Client: The target is an anti-anti-sigma factor from Gammaproteobacteria.

Target sequence: MIELHRNGQRLAIAGELTIYHAAEVHAALVPLYAETELDIDLSGVSEFDTSGVQVLLLAKREMAQAGHALRLSGHSQAVLDVFALLELGGLFGDPQLLPAGGAPA

Starting minibinder: SAEWTRVAVEIEGIGRIPHEVNPNGIYIPPFPVPPDISEAALRAAYELDKRFVVEVIAENRPGIDRAELERRMDREIDRLIEKAKRRAAQ

This is the structural model for those sequences.
């Protein structure tokens, strides 16, 4: 089960952000890359895996390449556990997180 | 800016999975995974996810011990496979 709730430049994700739902979440995020700022609220994420990481890294890369801001907030315990395992905290906080194909400064 | 080259990987039970590479990274678009996928195909799908995640982390942290990161991810993949097996047994 996965649910997405958009309000302006904020998107809340609830449920299992995992390999079984990553394609659906990615498809929903792609049109939002056009927003100059996007805040993804992860507080409702009940399960999280490396496919969820892939979705978020792709979004970060695409937003950075466009010169747009992507912020992650509200990290649930499921998300925090994976972020700690892969040491991702600083990576997602860096405005130039995905330099491959990113926009020049 | 780098130009992306589209390539593909075949995973039995899922099909042809296109992905893109450039000199600075890799892009593997998320792909549909059916809930009744075989263990072997699920592992292959997570291995593909791993290639993307490892490459992005390594590019952002050039001094990282890549072999250790891969070992951590392999252990996580093993855990995820076991979790999927337990869910299927219920």
């Amino acid at each position: 089960m996965i649910e997405l709730h958009r309000n302006g430049q904020r998107l809340a994700i609830a449920g299992e952000l995992t390999i079984y739902h990553a394609a659906e979440v990615h498809a929903a995020l792609v049109p939002l890359y056009a927003e100059t700022e996007l805040d993804i609220d992860l507080s409702g994420v009940s399960e999280f895996d490396t496919s969820g990481v892939q979705v978020l890294l792709l979004a970060k890369r695409e937003m950075a390449q466009a010169g747009h801001a992507l912020r992650l907030s509200g990290h649930s315990q499921a998300v925090l556990d994976v972020f700690a395992l892969l040491e991702l905290g600083g990576l997602f906080g860096d405005p130039q997180l995905l330099p491959a194909g990113g926009a020049p400064a | 800016s780098a130009e992306w080259t589209r390539v593909a990987v075949e995973i039995e039970g899922i099909g042809r999975i296109p992905h893109e590479v450039n000199p600075n990274g890799i892009y593997i678009p998320p792909f549909p995974v059916p809930p009744d996928i075989s263990e072997a195909a699920l592992r292959a799908a997570y291995e593909l996810d791993k290639r993307f995640v490892v490459e992005v982390i390594a590019e952002n942290r050039p001094g990282i011990d890549r072999a250790e990161l891969e070992r951590r991810m392999d252990r996580e993949i093993d855990r995820l496979i076991e979790k999927a097996k337990r869910r299927a047994a219920q």

Consultant: All structures and binding outcomes here come from computer predictions, with nothing measured at the bench.

Client: The first trial changes binder Ile28 to Thr and Asp49 to Arg. What happens?

Consultant: Predicted binding is essentially unchanged, so the starting design remains the current lead. Loop residue 28 hydrogen-bonds to target Gln54 through its backbone, which Thr preserves. In the first helix, Arg49 keeps a hydrogen bond to target Ser51, adds one to Thr50 and forms a salt bridge with the target's own Asp49, for no net gain.

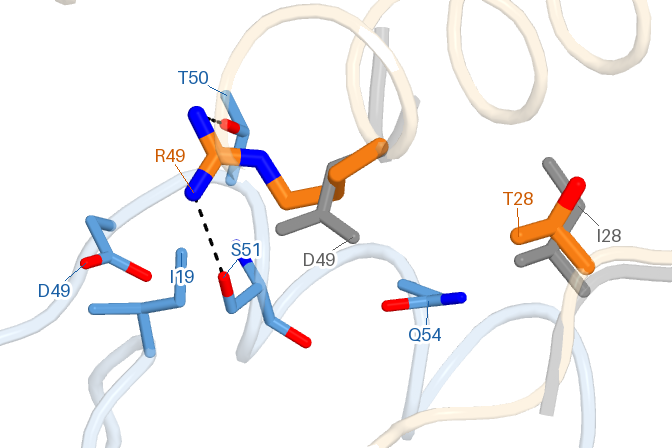
Asp49 to Arg and Ile28 to Thr near target Asp49, Thr50, Ser51 and Gln54, with old side chains gray, new ones orange and target residues blue. Only one of the repeated predictions is pictured each time, with dashes for its possible hydrogen bonds; the text counts only contacts that most of the models share.

Client: And Ile28 to Pro with Asp49 to Met?

Consultant: That ranks about the same and is not kept. Pro28 retains the backbone bond. Met49 gives up the hydrogen bond to target Ser51 but lies against Ile19, Ser51 and Gln54, which may compensate.

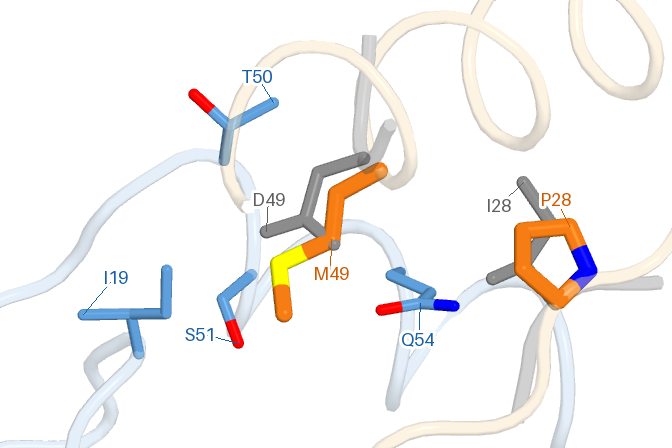
Asp49 to Met and Ile28 to Pro near target Ile19, Ser51 and Gln54.

Client: What about Leu42 to Trp with Arg72 to Lys?

Consultant: Computed binding goes down sharply, and both are dropped. Leu42, in the first helix, rests on target Ile19, whereas bulky Trp meets Tyr20 instead. In the second helix, Lys72 keeps the salt bridge to target Glu87 but loses Arg's hydrogen bond to the Leu85 backbone. Either loss could be responsible.

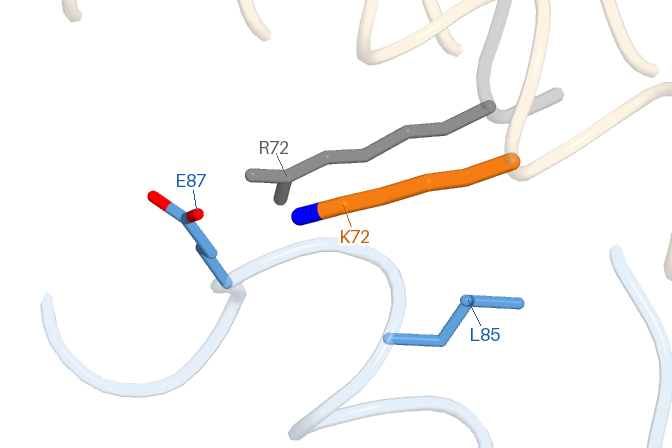
Arg72 to Lys near target Leu85 and Glu87.

Client: How do Tyr27 to Phe and Asn60 to Gln fare?

Consultant: The ranking hardly moves, so the current lead stays. Strand residue 27 still touches target Leu58, and residue 60, at the end of the first helix, still touches target Leu91. Neither contact seems to need the exact original side chain.

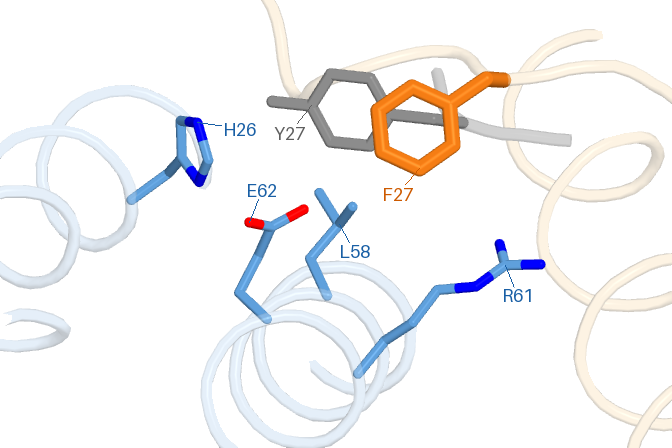
Tyr27 to Phe near target His26, Leu58, Arg61 and Glu62.

Client: Pro32 to Phe?

Consultant: Predicted binding stays about level, and Pro is retained. This loop proline sits against target Ala23, which Phe only grazes, suggesting a minor contact.

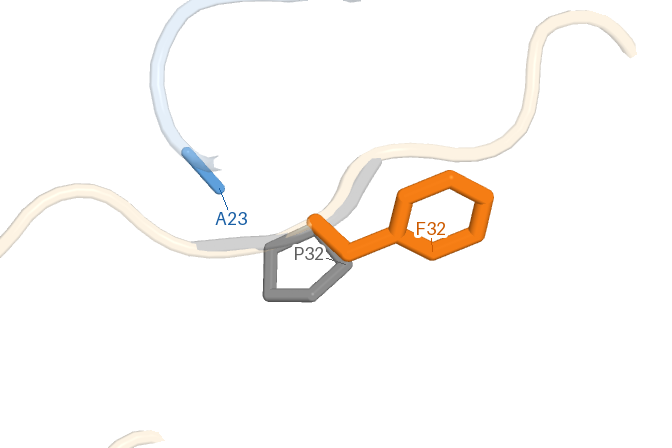
Pro32 to Phe beside target Ala23.

Client: What does Phe52 to His do?

Consultant: It ranks much like the current lead and is set aside. Phe52, in the first helix, covers target Gln54 and Leu58. The more polar His leaves Leu58 but hydrogen-bonds to Gln54, plausibly an even trade.

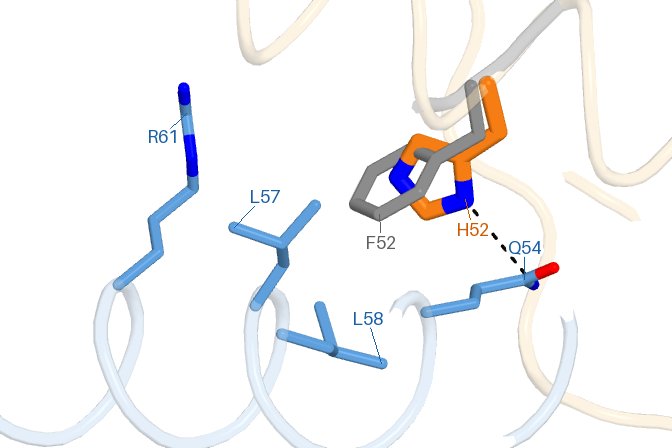
Phe52 to His near target Gln54, Leu57, Leu58 and Arg61.

Client: Suppose Leu42 goes to Ile and Ile57 to Met.

Consultant: Computed binding holds roughly steady, and neither is adopted. Ile42 preserves the hydrophobic contact with target Ile19. Further along that helix, Met57 keeps target Leu88 but loses Leu91. Similarly sized nonpolar residues appear acceptable at both sites.

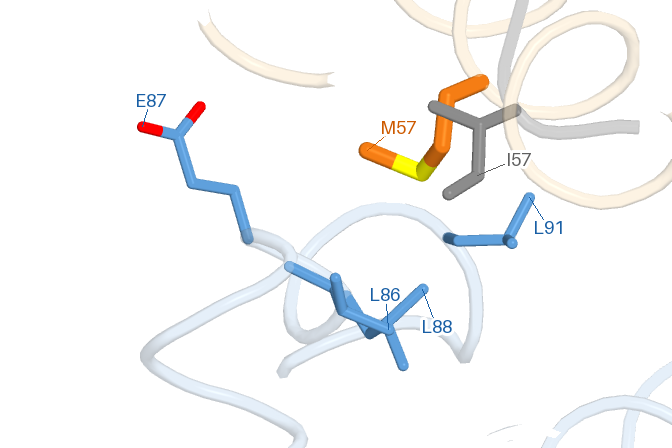
Ile57 to Met near target Leu86, Glu87, Leu88 and Leu91.

Client: And Ile26 to Val with Tyr27 to Phe?

Consultant: Predicted binding is about the same, leaving the current lead in place. Strand residue 26 only brushes target Arg61, before and after. This time Phe27 has no stable contact with the target, so its touch on Leu58 looks dispensable here.

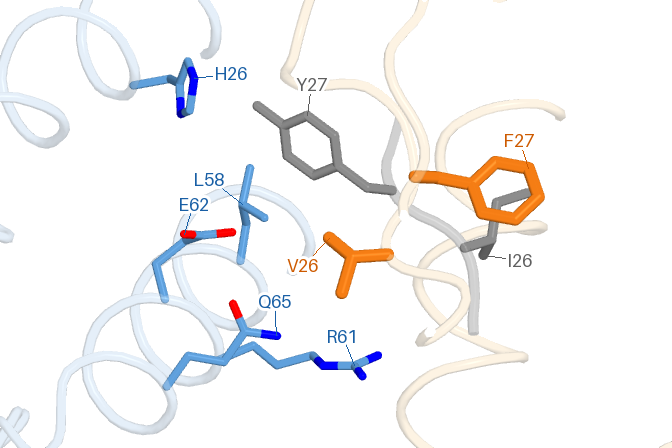
Tyr27 to Phe and Ile26 to Val near target Leu58 and Arg61.

Client: How about Val56 to Ala?

Consultant: Predicted binding is improved, and this design becomes the current lead. Both side chains sit against target Leu57 from the first helix, so the contacts alone do not explain the gain. Ala is smaller and favors helices more than branched Val, so it may let the helix settle more comfortably.

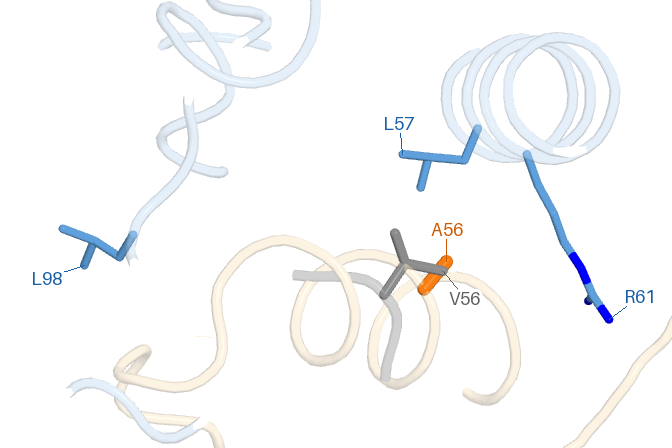
Val56 to Ala near target Leu57, Arg61 and Leu98.

Client: With Ala56 in place, what of Pro30 to Ala and Tyr46 to Phe?

Consultant: The pair ranks worse and is discarded. The loop's Pro30 nestles among target Ala22, Ala23, His26, Gln54, Val55 and Leu58, and Ala loses the last three. In the first helix, Phe46 still meets target Ile19 and Asp49 but lacks the hydroxyl that hydrogen-bonds to that aspartate. Both losses may contribute.

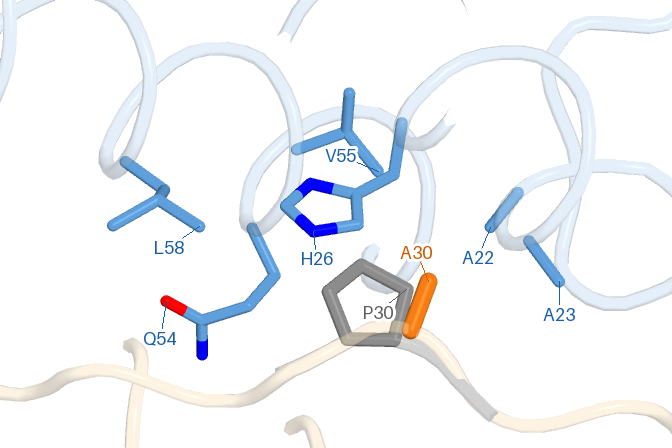
Pro30 to Ala near target Ala22, Ala23, His26, Gln54, Val55 and Leu58.

Client: Ile28 to Ser?

Consultant: There is no real shift in computed binding, so Ile stays. The backbone bond to target Gln54 survives, as with Thr and Pro, which suggests this side chain matters little.

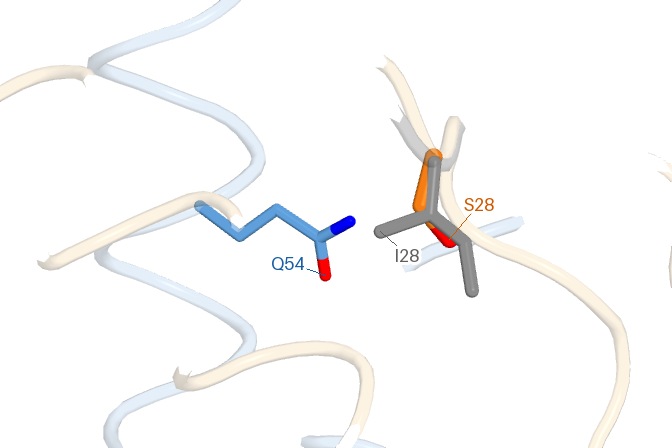
Ile28 to Ser beside target Gln54.

Client: What comes of Ala45 to Ile?

Consultant: Computed binding goes down, so Ala is kept. From the first helix, Ala45 scarcely reaches target Ile19, while Ile presses against it. Meanwhile, binder Pro30 loses target Ala23, His26 and Leu58. The added bulk may nudge the binder out of its fit.

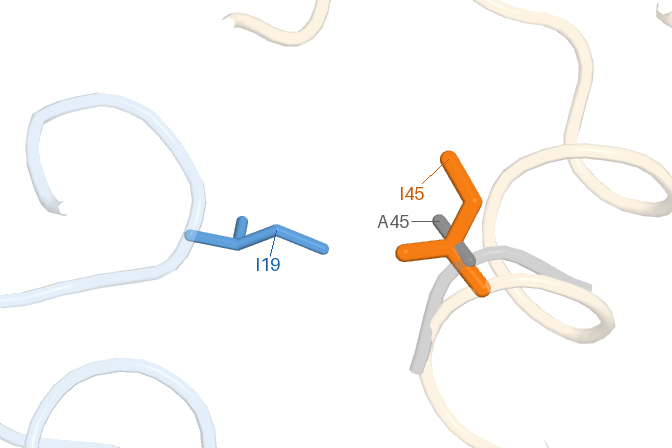
Ala45 to Ile beside target Ile19.

Client: And Ala40 to Ser with Asp49 to Asn?

Consultant: This ranks better, and both changes join Ala56 in the current lead. Residue 40, in the first helix, has no lasting target contact in either form. Asn49 keeps the hydrogen bond to target Ser51 and adds one to Gln54, while binder Arg61 gains one to the target's Gly89 backbone. A compact amide that can both donate and accept may suit this polar spot, though Ser40 could also contribute.

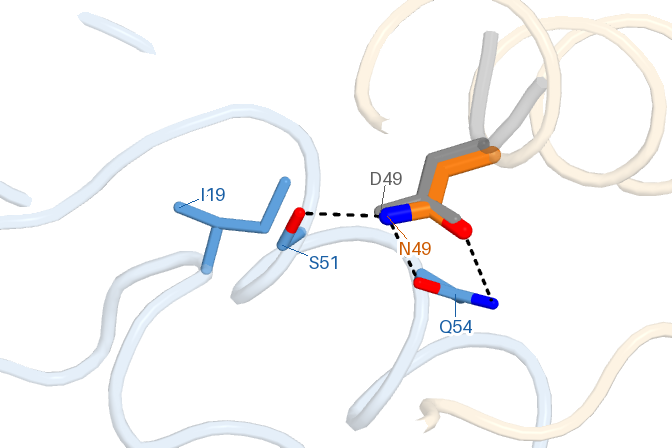
Asp49 to Asn near target Ile19, Ser51 and Gln54.

Client: What happens with Leu69 to Lys and Leu80 to Pro?

Consultant: Predicted binding is reduced, and neither is carried forward. Both lie in the second helix. Leu69 hardly meets target Leu86, whereas Lys bonds to its backbone and forms a salt bridge with Glu87. Pro80, however, loses Leu's contact with target Asp49. Proline also disrupts helices, making it the likelier cause, though the two are not separated.

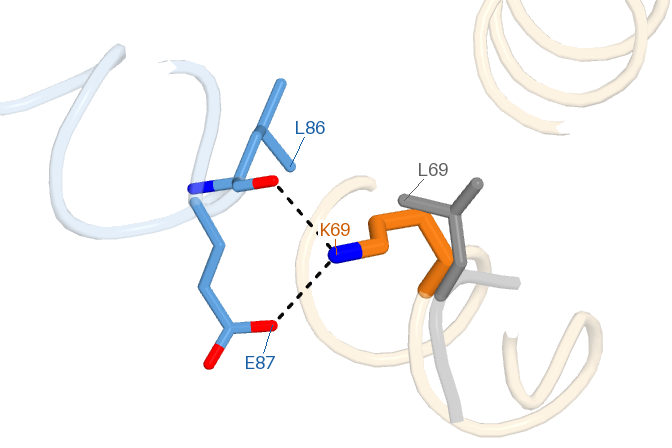
Leu69 to Lys near target Leu86 and Glu87.

Client: Val33 to Ile with Asn60 to His?

Consultant: It ranks about level with the current lead, which stands. Loop residue 33 still lies on target Ile19 and Tyr20, and residue 60 on target Lys60 and Leu91. Both sites seem to have room for a somewhat larger side chain.

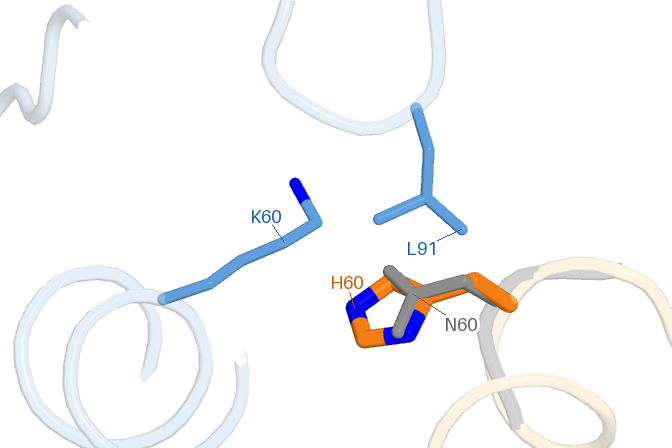
Asn60 to His near target Lys60 and Leu91.

Client: How do Leu42 to Val and Ala45 to His do?

Consultant: Predicted binding is greatly reduced, so both are rejected. The shorter Val42 all but loses target Ile19 and Tyr20, while His45 moves against Ile19. Binder Asn49 also shifts from target Ser51 and Gln54 to Thr50. Crowding at 45 would fit the earlier Ile result, but the thinner contact at 42 may matter too.

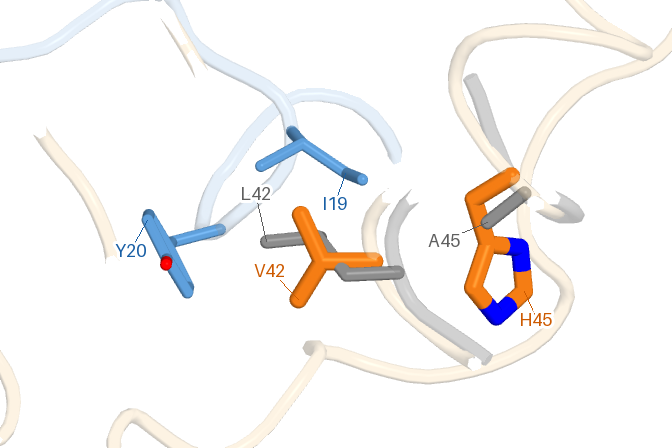
Leu42 to Val and Ala45 to His near target Ile19 and Tyr20.

Client: And Ile26 to Gly with Tyr27 to Leu?

Consultant: The design ranks worse and is not kept. In the current lead, Ile26's backbone hydrogen-bonds to target Arg61 and Tyr27 touches target Leu58. Both contacts disappear, and binder Asn49 again slides toward target Thr50. Flexible Gly may loosen the strand, although Leu27 could share the blame.

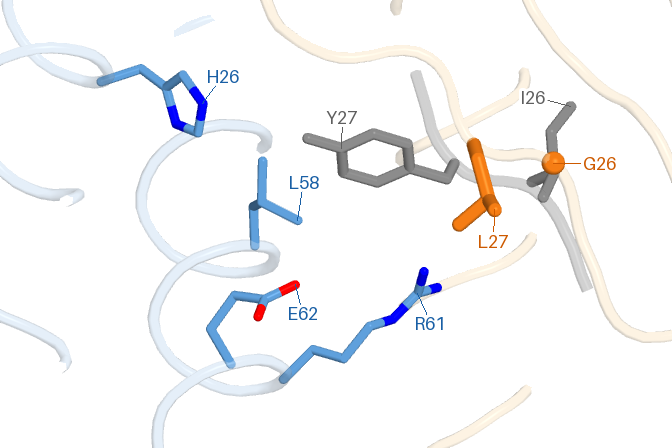
Tyr27 to Leu and Ile26 to Gly near target His26, Leu58, Arg61 and Glu62.

Client: Which design comes out best overall?

Consultant: The one carrying Ala40 to Ser, Asp49 to Asn and Val56 to Ala. It ranks far better than the start, and its interface is predicted with confidence.

Final sequence: SAEWTRVAVEIEGIGRIPHEVNPNGIYIPPFPVPPDISESALRAAYELNKRFVVEAIAENRPGIDRAELERRMDREIDRLIEKAKRRAAQ

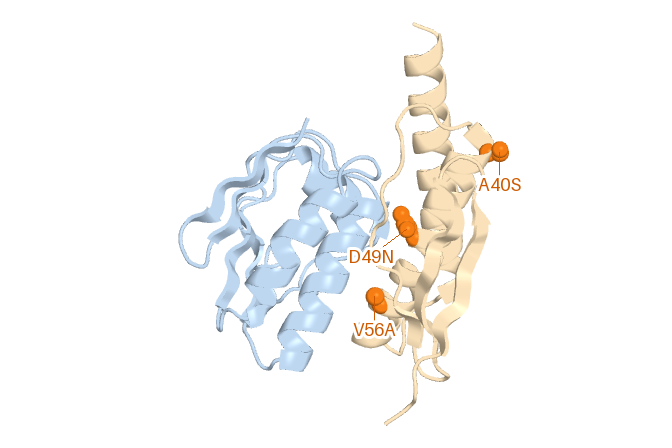
The final complex, with the target pale blue, the binder pale orange and side chains that differ from the start as orange spheres.

Client: So what does this target want from a binder?

Consultant: The predictions favor a close nonpolar fit supported by hydrogen bonds. Binder Pro30 fills the patch around target Ala22, His26 and Leu58. A medium-sized hydrophobic residue at 42, Leu or Ile, covers target Ile19, helped by Val33 and Tyr46. Binder Phe52, Val53 and a small Ala56 meet target Leu57, and Ile57 meets target Leu88.

On the polar side, the favored design has Asn49 bonding to target Ser51 and Gln54, Tyr46 to target Asp49, and Arg72 to target Leu85 and Glu87. Backbone bonds from binder residues 26 and 28 reach target Arg61 and Gln54. Positions 28, 32 and 60 tolerate varied side chains.

The clearest thing to avoid is bulk at 45. Paired changes also argue, less firmly, against Trp or Val at 42, Lys at 72, Ala at 30, Phe at 46, Gly at 26, Leu at 27 and Pro at 80. Extra contacts alone do not reliably improve predicted binding.